Designing a Small Helical Binder for a Bacterial Acetyltransferase

A tryptophan sits in a short loop between two largely hydrophobic helices of our target, an acetyltransferase of the isoleucine patch superfamily from Pseudomonadota. This loop and the helices around it form the binding site. Every structure and outcome here is a computed prediction, and none comes from an experiment.

The target sequence: MSKGQPDLSRFNNDGFERGAAKWREGLWTVVQAIFFASWLPGSAMRRSVLRLFGAYIGEGVVIKPRTRVKFPWRLRVGDNSWIGEDVWIDNLAPVIIGSNVCISQGVYLCTGSHNWSCATFDLITSAISIGDGAWVAAQSTVGPGVSIGEGAVLGLGSTATKDLEPWTINCGLPAVRLKMRSMF

The starting binder, 66 residues in three helices: SSEEMKEGLRKLRAVMEAMAEMSDDEEGKKELYEAGDEFMEAFENGDPDWEEKFIEVIKAMMRLLQ

A model of the two together, with the target as the first chain:
């Protein structure tokens, strides 16, 4: 049997569970496009809308304009955390963000990929977790299945493809540990 | 910007009208339009409760779609 070359016509996403009724997802898509992912102000509105669509959003969370969330019902954000402008939470699988986390502007949290060894290009999704006190700096990317440890830093413009240990500073593409994080 | 705010409100009204046109639930349509009017007035006037009124619009839309 031929193993075959990549053939995207054979891609089948029927087994992917979206986690909400079609009408709810449809309404979220519209609300996100018009009000949530816009530059309009309203952090309180953004918190409340996300909760209405099934997210857990803690107290004191700041959500800046032009943020995007794929599935609110798969998002958790702990107390006092900050979601910067232009952040894209592509949570086809759960994204769990702890308390006192800073997600700086332009960050991409990507839970999805494809099996590069499969001619059918099968979808793979894996959850992201970001520990309390972590800082994911501007324009960085967090890949599928990555755990960012408590207090860890992912440096400006970096890409995390593997777990980051607690209280470390990590930079690069792919990110590697540079040193321990010193507070105070 | 002010122009983006006006565009967002215009789009919201268009969505509300489309949903109302597709529904036979006269009470639900009335609730949606009332919530929409309250939100738009509060938003345009800068009333501190405009965000709460926006949520009521979304809830009314949800009720109409269920």
């Amino acid at each position: 049997m031929s193993k075959g070359q990549p053939d995207l016509s054979r891609f089948n996403n029927d087994g992917f569970e979206r986690g909400a009724a079609k009408w709810r997802e449809g309404l979220w898509t519209v609300v996100q496009a018009i009000f949530f992912a816009s530059w309009l102000p309203g952090s309180a509105m953004r918190r409340s809308v996300l909760r209405l669509f099934g997210a857990y959003i803690g107290e004191g969370v700041v959500i800046k304009p032009r943020t995007r969330v794929k599935f609110p019902w798969r998002l958790r954000v702990g107390d006092n955390s900050w979601i910067g402008e232009d952040v894209w939470i592509d949570n086809l699988a759960p994204v769990i963000i702890g308390s006192n986390v800073c997600i700086s502007q332009g960050v991409y949290l990507c839970t999805g990929s494809h099996n590069w060894s499969c001619a059918t290009f099968d979808l793979i999704t894996s959850a992201i977790s970001i520990g309390d006190g972590a800082w994911v700096a501007a324009q960085s990317t967090v890949g599928p299945g990555v755990s960012i440890g408590e207090g860890a830093v992912l440096g400006l413009g970096s890409t995390a493809t593997k777990d980051l240990e607690p209280w470390t500073i990590n930079c690069g593409l792919p990110a590697v540990r540079l040193k321990m994080r010193s507070m105070f | 910007s002010s122009e983006e705010m006006k565009e967002g409100l215009r789009k919201l009204r268009a969505v509300m009208e489309a949903m109302a046109e597709m529904s036979d639930d006269e009470e639900g349509k009335k609730e949606l339009y009332e919530a929409g009017d309250e939100f738009m007035e509060a938003f345009e006037n800068g009333d501190p409760d405009w965000e709460e009124k926006f949520i009521e619009v979304i809830k009314a839309m949800m009720r109409l779609l269920q």

The binder's first helix lies along target Val30, Ile34, Phe35 and the loop carrying Trp39. Its second also reaches Phe35, and its third runs from target Gly42 and Met45 past Leu52 and Phe53 to Trp23. Mutations are always in the binder, and each candidate is built on and compared with the incumbent, the best design so far.

What happens with phenylalanine in place of both Glu51 and Lys59, in the third helix?

Prediction: A large loss, and the starting design stays. Glu51 hydrogen-bonds to the backbone of target Ala44 and Met45, and Lys59 rests against target Leu52. The candidate cannot be placed reliably on the target, so its contacts are unknown, and neither ring can be blamed alone.

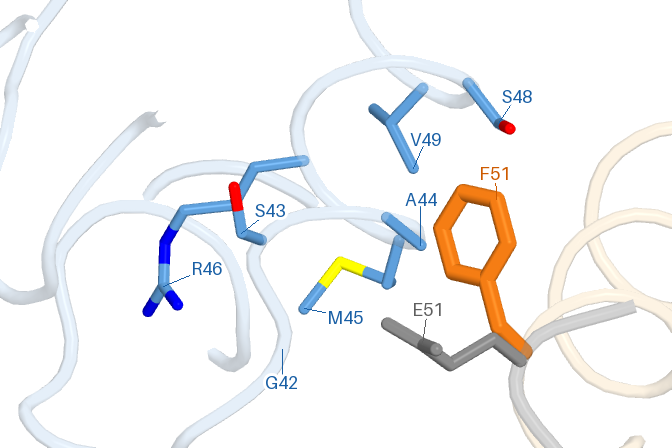
Phenylalanine in place of Glu51, overlaid on the earlier design's pose near target Gly42, Ala44 and Met45, with the old side chain gray, the new one orange and target residues blue. Dashes in these pictures mark polar contacts in a single prediction; a bond that most other predictions lack is treated as absent in the text.

How does the first helix fare with lysine in place of Met5?

Prediction: The effect is positive, and this candidate becomes the incumbent. Methionine lies against target Leu40 and Pro41, whereas lysine makes no lasting contact. The contacts do not explain the gain, though a charged side chain may suit a partly exposed position.

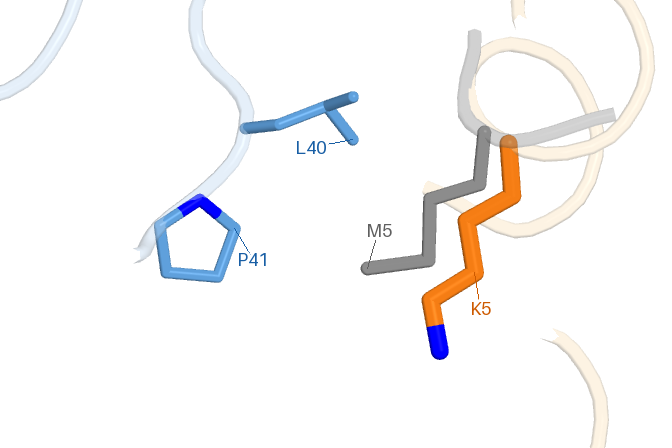
Lysine in place of Met5, with target Leu40 and Pro41.

What about lysine in place of Glu56 and glutamate in place of Met62, both in the third helix?

Prediction: Affinity is expected to decrease sharply. Position 56 stays clear of the target either way. Met62 nestles among target Trp23, Leu27, Leu52 and Phe53; glutamate forms a salt bridge with target Arg24 but gives up Leu52 and Phe53. Binder Glu51 also loses its hydrogen bond to target Ala44. A charge in this greasy patch plausibly costs more than the salt bridge returns, although the mutations are not separated.

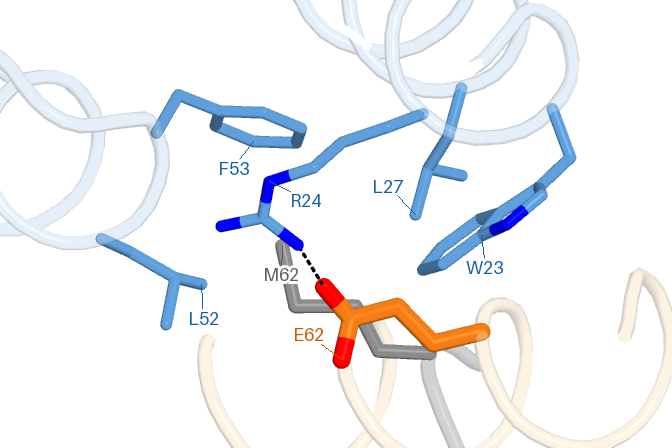
Glutamate in place of Met62, with target Trp23, Arg24, Leu27, Leu52 and Phe53.

And isoleucine in place of Met62, on its own?

Prediction: This candidate is inferior by the score. Isoleucine keeps target Trp23, Leu27 and Leu52 but misses Phe53. It is hydrophobic too, so its shorter, branched shape may be the difficulty in this setting.

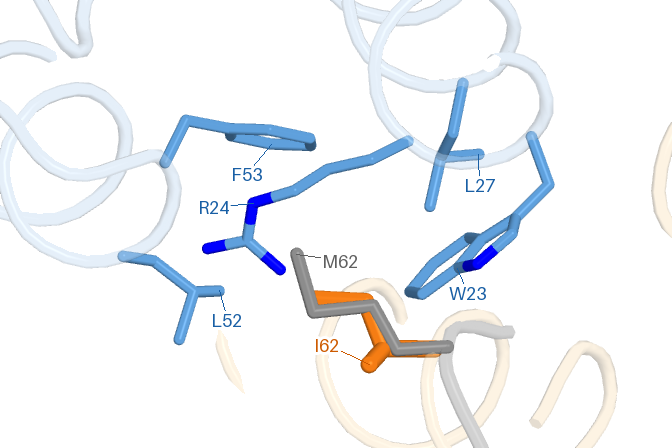
Isoleucine in place of Met62, with target Trp23, Leu27, Leu52 and Phe53.

Back in the first helix, what does arginine in place of Lys5 do?

Prediction: The score is essentially unchanged, and lysine stays. Arginine only grazes target Trp39 and Leu40, where lysine has no regular partner. Either long, positive side chain seems acceptable here.

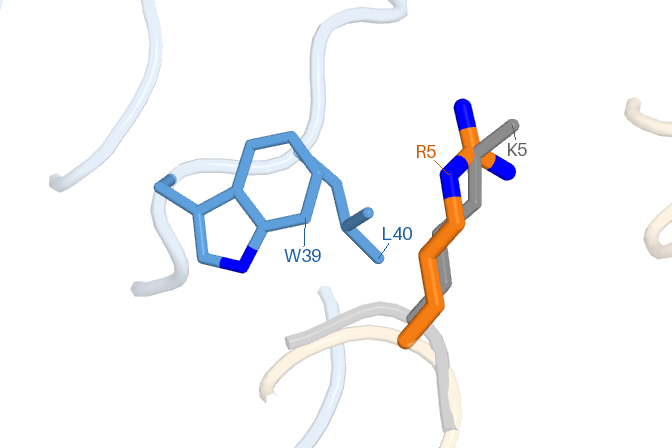
Arginine in place of Lys5, with target Trp39 and Leu40.

What comes of isoleucine in place of Met19, in the first helix, with valine in place of Ile58, in the third?

Prediction: A gain, and both mutations are carried forward. Ile19 brushes target Leu27, with which methionine has no steady contact. Val58 meets target Val31, Leu52 and Phe53, just as the larger isoleucine does. The hydrophobic surfaces may fit more comfortably, but neither mutation can claim the credit alone.

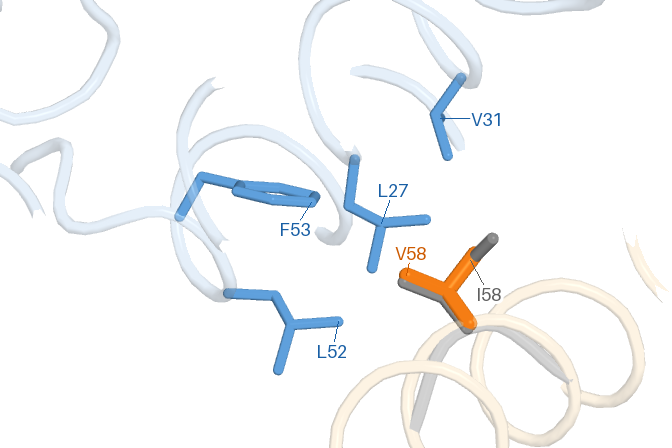
Valine in place of Ile58, with target Leu27, Val31, Leu52 and Phe53.

How does the binder respond to tryptophan in place of its Phe39, in the second helix, and tyrosine in place of Phe54, in the third?

Prediction: The effect is strongly negative. The binder's new tryptophan still meets target Phe35. Tyr54 retains target Phe35, Met45 and Val49 but loses Val31. Extra bulk, or a hydroxyl among nonpolar neighbours, could disturb the fit.

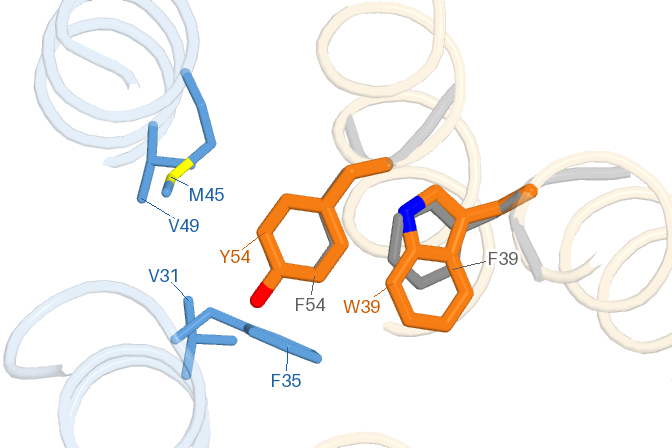
Tyrosine in place of Phe54 and tryptophan in place of binder Phe39, with target Val31, Phe35, Met45 and Val49.

What if we have arginine in place of Lys11, in the first helix, and alanine in place of Phe54?

Prediction: Modelled affinity decreases. Lys11 leans on target Ile34, while arginine only skims Ala33 and Ile34. Ala54 keeps target Phe35 and Met45 but cannot reach Val31 or Val49. Binder Leu12 and Val15 pick up target Ile34, Phe43 shifts from target Phe35 to Trp39, and Met62 leaves target Trp23. The interface appears to resettle, and either mutation could be behind the loss.

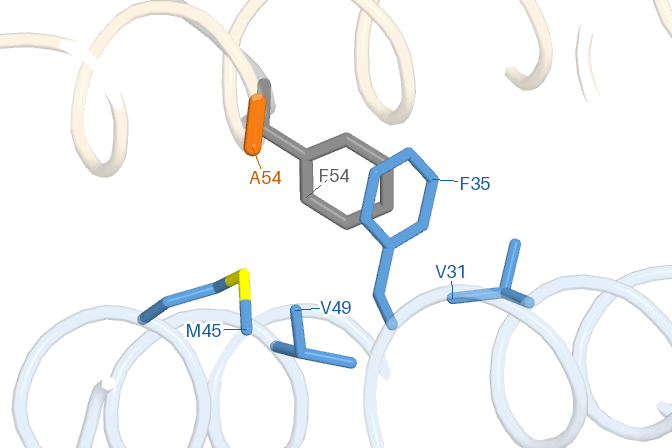
Alanine in place of Phe54, with target Val31, Phe35, Met45 and Val49.

What follows from valine in place of Ile55, in the third helix, and arginine in place of the terminal Gln66?

Prediction: The effect is neutral, so the incumbent stands. Valine trades isoleucine's contacts with target Ser48 and Val49 for Leu52, and arginine lies against target Trp23 as glutamine does. Both positions may allow some latitude.

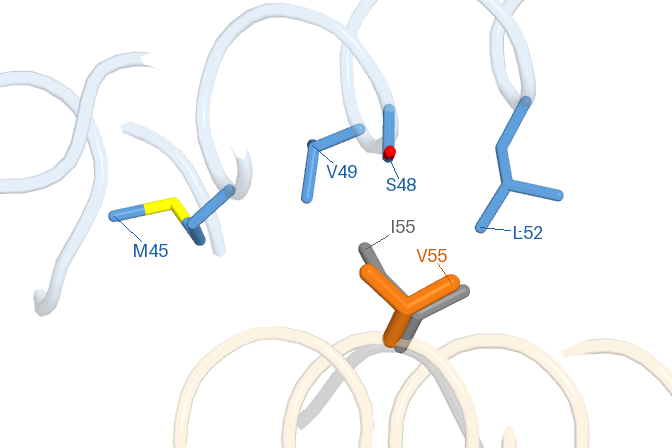
Valine in place of Ile55, with target Ser48, Val49 and Leu52.

What about aspartate in place of Glu51?

Prediction: There is no appreciable change, and glutamate stays. The shorter aspartate touches only target Met45, giving up Gly42, Ala44 and the backbone hydrogen bonds. Those bonds therefore look dispensable, at least while the negative charge remains.

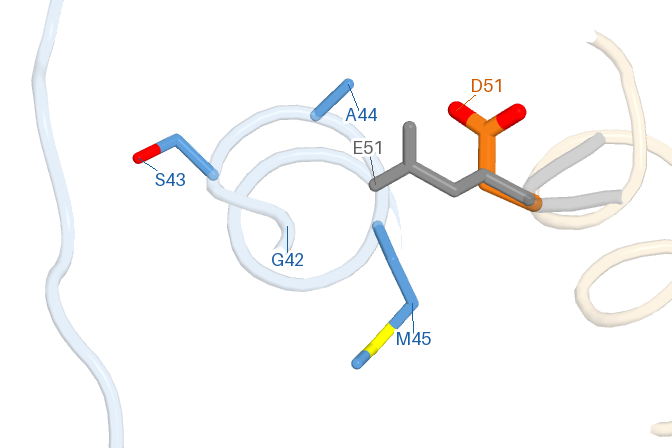
Aspartate in place of Glu51, with target Gly42, Ala44 and Met45.

How do methionine in place of Glu4 and histidine in place of Gly8 affect the first helix?

Prediction: Computed affinity increases, giving a new incumbent with both mutations. Met4 stays against target Trp39, though without glutamate's hydrogen bond. Gly8 scarcely reaches target Ile34 and Phe35, whereas histidine fits against Ile34, Phe35, Trp39 and Leu40 and hydrogen-bonds to the Ile34 backbone. Filling the space beside glycine is an appealing explanation, but methionine may contribute too.

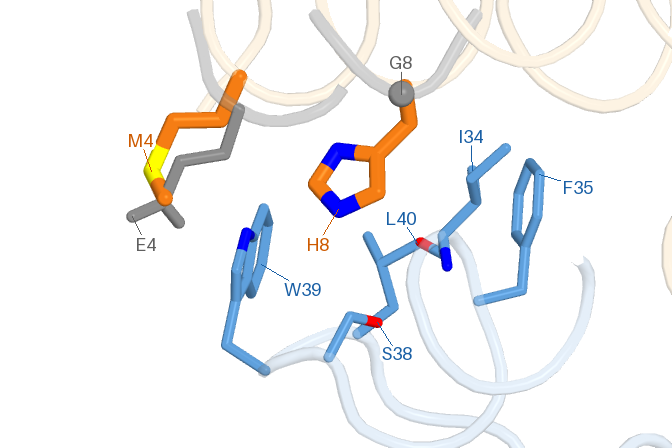
Histidine in place of Gly8 and methionine in place of Glu4, with target Ile34, Phe35, Trp39 and Leu40.

What happens to the third helix with serine in place of Glu51 and glutamine in place of Leu65?

Prediction: The result is a loss. Serine keeps only target Met45, and glutamine keeps target Trp23 but loses leucine's contact with Leu27. Aspartate sheds the same contacts at position 51 without penalty, so the missing charge or the more polar residue at 65 is a likelier cause.

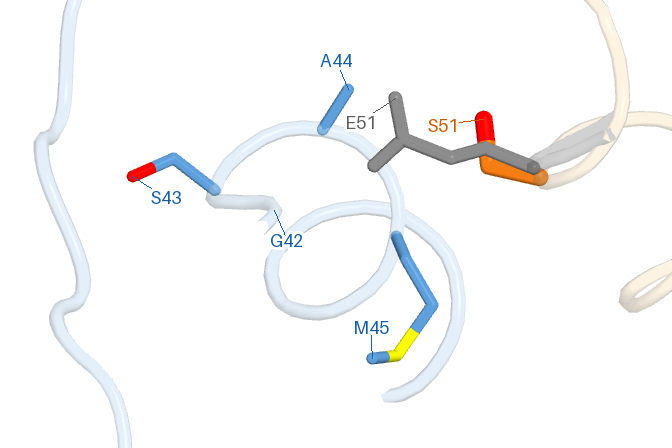
Serine in place of Glu51, with target Gly42, Ala44 and Met45.

What does histidine in place of Phe54 do?

Prediction: It is far inferior by the score. Histidine holds target Phe35 and Met45 but loses Val31. Elsewhere, binder His8 parts from target Trp39, binder Phe39 from target Phe35, and Glu51 loses its bond to target Ala44. Alanine also misses Val31 with a milder outcome, so burying a polar ring is probably part of the cost.

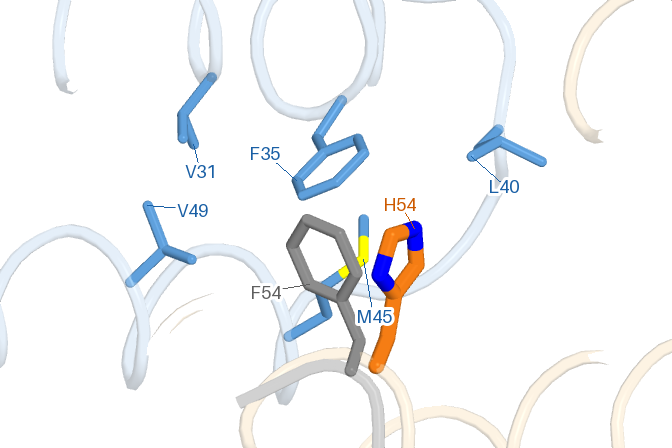
Histidine in place of Phe54, with target Val31, Phe35 and Met45.

What if alanine in place of Phe54 is combined with isoleucine in place of Met62?

Prediction: The two designs come out about level, and the incumbent stays. Ala54 lacks target Val31, and Ile62 keeps target Leu52 and Phe53 but loses Trp23. Binder Leu12 and Val15 gain target Ile34 and Phe43 gains target Trp39, while His8 loses target Phe35 and Trp39 and Lys11 loses target Ile34. Each mutation appears in an earlier loss, so perhaps resettling compensates here. Evidently a mutation's effect depends on its surroundings.

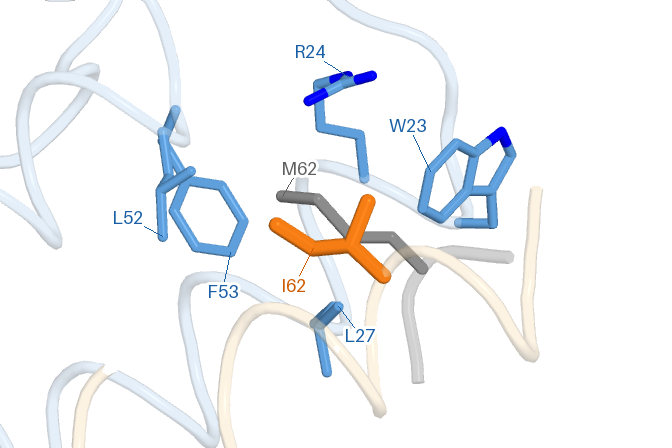
Isoleucine in place of Met62, with target Trp23, Leu52 and Phe53.

How about tyrosine in place of binder Phe39, with leucine in place of Asp47 in the loop after the second helix?

Prediction: The effect is negative. Tyrosine loses phenylalanine's hold on target Phe35, and position 47 stays off the target with either residue. Binder Trp50 gains target Phe35, but Leu12 loses it, and His8 slips from target Ile34 and Trp39. The disturbance seems to spread to the first helix.

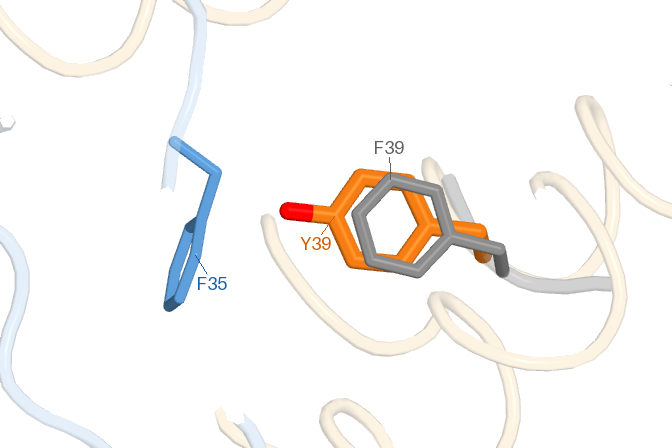
Tyrosine in place of binder Phe39, with target Phe35.

And tyrosine in place of binder Phe39 alone?

Prediction: Expected affinity decreases. The contact with target Phe35 again disappears. Binder His8 loses target Ile34 and Trp39, and Lys11 loses Ile34, which Leu12 picks up. One added hydroxyl is thus enough for a loss, perhaps by unsettling the neighbouring helix.

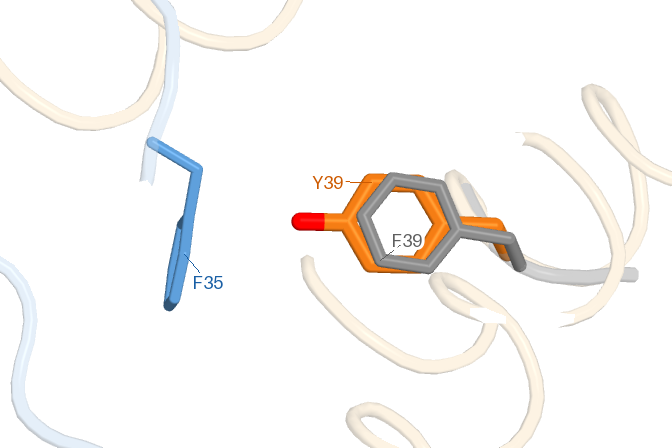
Tyrosine in place of binder Phe39 as the only mutation, with target Phe35.

What is the effect of arginine in place of Leu12, in the first helix?

Prediction: The loss is large. Arginine keeps leucine's contact with target Phe35 and adds Ile34, but binder His8 loses its close fit against target Ile34, Phe35 and Leu40. The long, charged side chain probably crowds histidine while sitting poorly on a nonpolar surface.

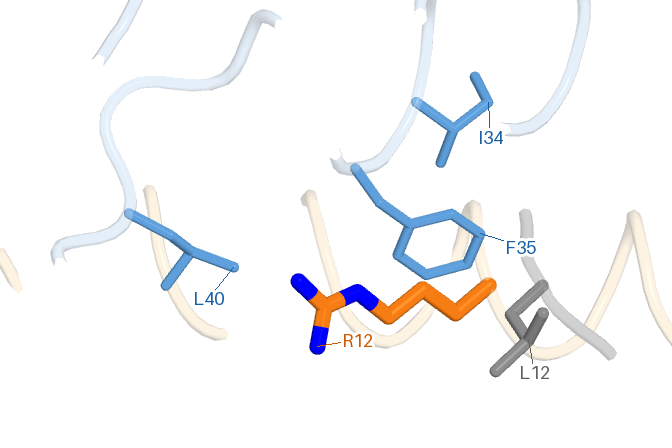
Arginine in place of Leu12, with target Ile34, Phe35 and Leu40.

What comes of tyrosine in place of binder Phe39 together with isoleucine in place of Met62?

Prediction: The candidate scores as inferior. Tyrosine does touch target Phe35 this time, but Ile62 keeps only target Trp23, losing Leu52 and Phe53. Binder His8 loses target Trp39 and Ile34, hydrogen bond included. Disturbance of His8 recurs whenever position 39 is tyrosine, and may matter more than tyrosine's own contact.

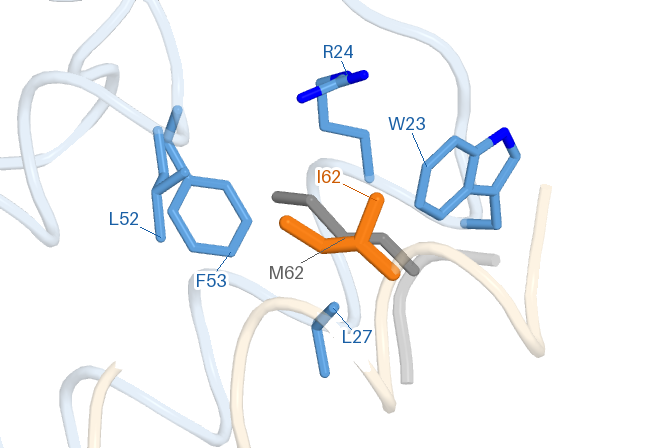
Isoleucine in place of Met62, from the candidate with tyrosine at binder position 39, shown with target Trp23, Leu52 and Phe53.

The best design overall is the incumbent carrying Met4, Lys5, His8, Ile19 and Val58. It is far superior to the start by the score, and its interface is predicted with confidence.

Its sequence: SSEMKKEHLRKLRAVMEAIAEMSDDEEGKKELYEAGDEFMEAFENGDPDWEEKFIEVVKAMMRLLQ

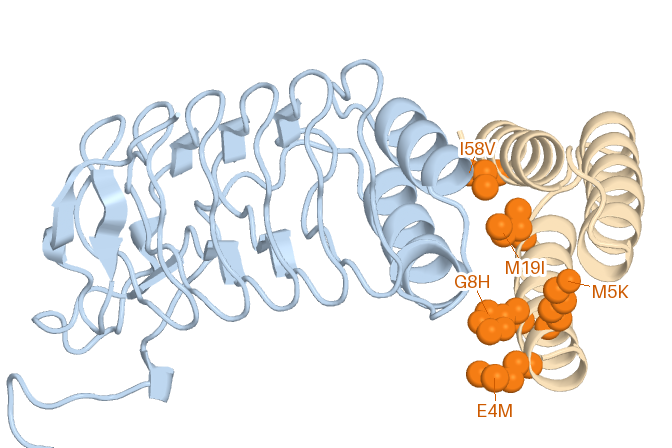
The final complex, with the target pale blue, the binder pale orange and the side chains that differ from the start as orange spheres.

What, then, does this target want? The predictions favor a mostly nonpolar face around target Phe35, built from binder Leu12, Phe39, Phe43 and Phe54. Beside the target's Trp39 loop they favor the pairing of Met4 with His8, which fills space and bonds to the backbone of target Ile34. Position 5 can hold lysine or arginine.

Along the third helix, the predictions favor hydrophobic side chains at 55, 58, 62 and 65, covering target Val31, Val49, Leu52, Phe53, Trp23 and Leu27. Valine is large enough at 58, paired with Ile19, and methionine is the safest choice at 62. Position 51 accepts either acidic residue.

They disfavor arginine at 12, tyrosine at 39 and histidine at 54, as well as the candidates with tyrosine at 54, glutamate at 62 or phenylalanines at 51 and 59. Above all, they favor keeping charges and polar rings out of the hydrophobic centre, even where such a residue offers a new contact.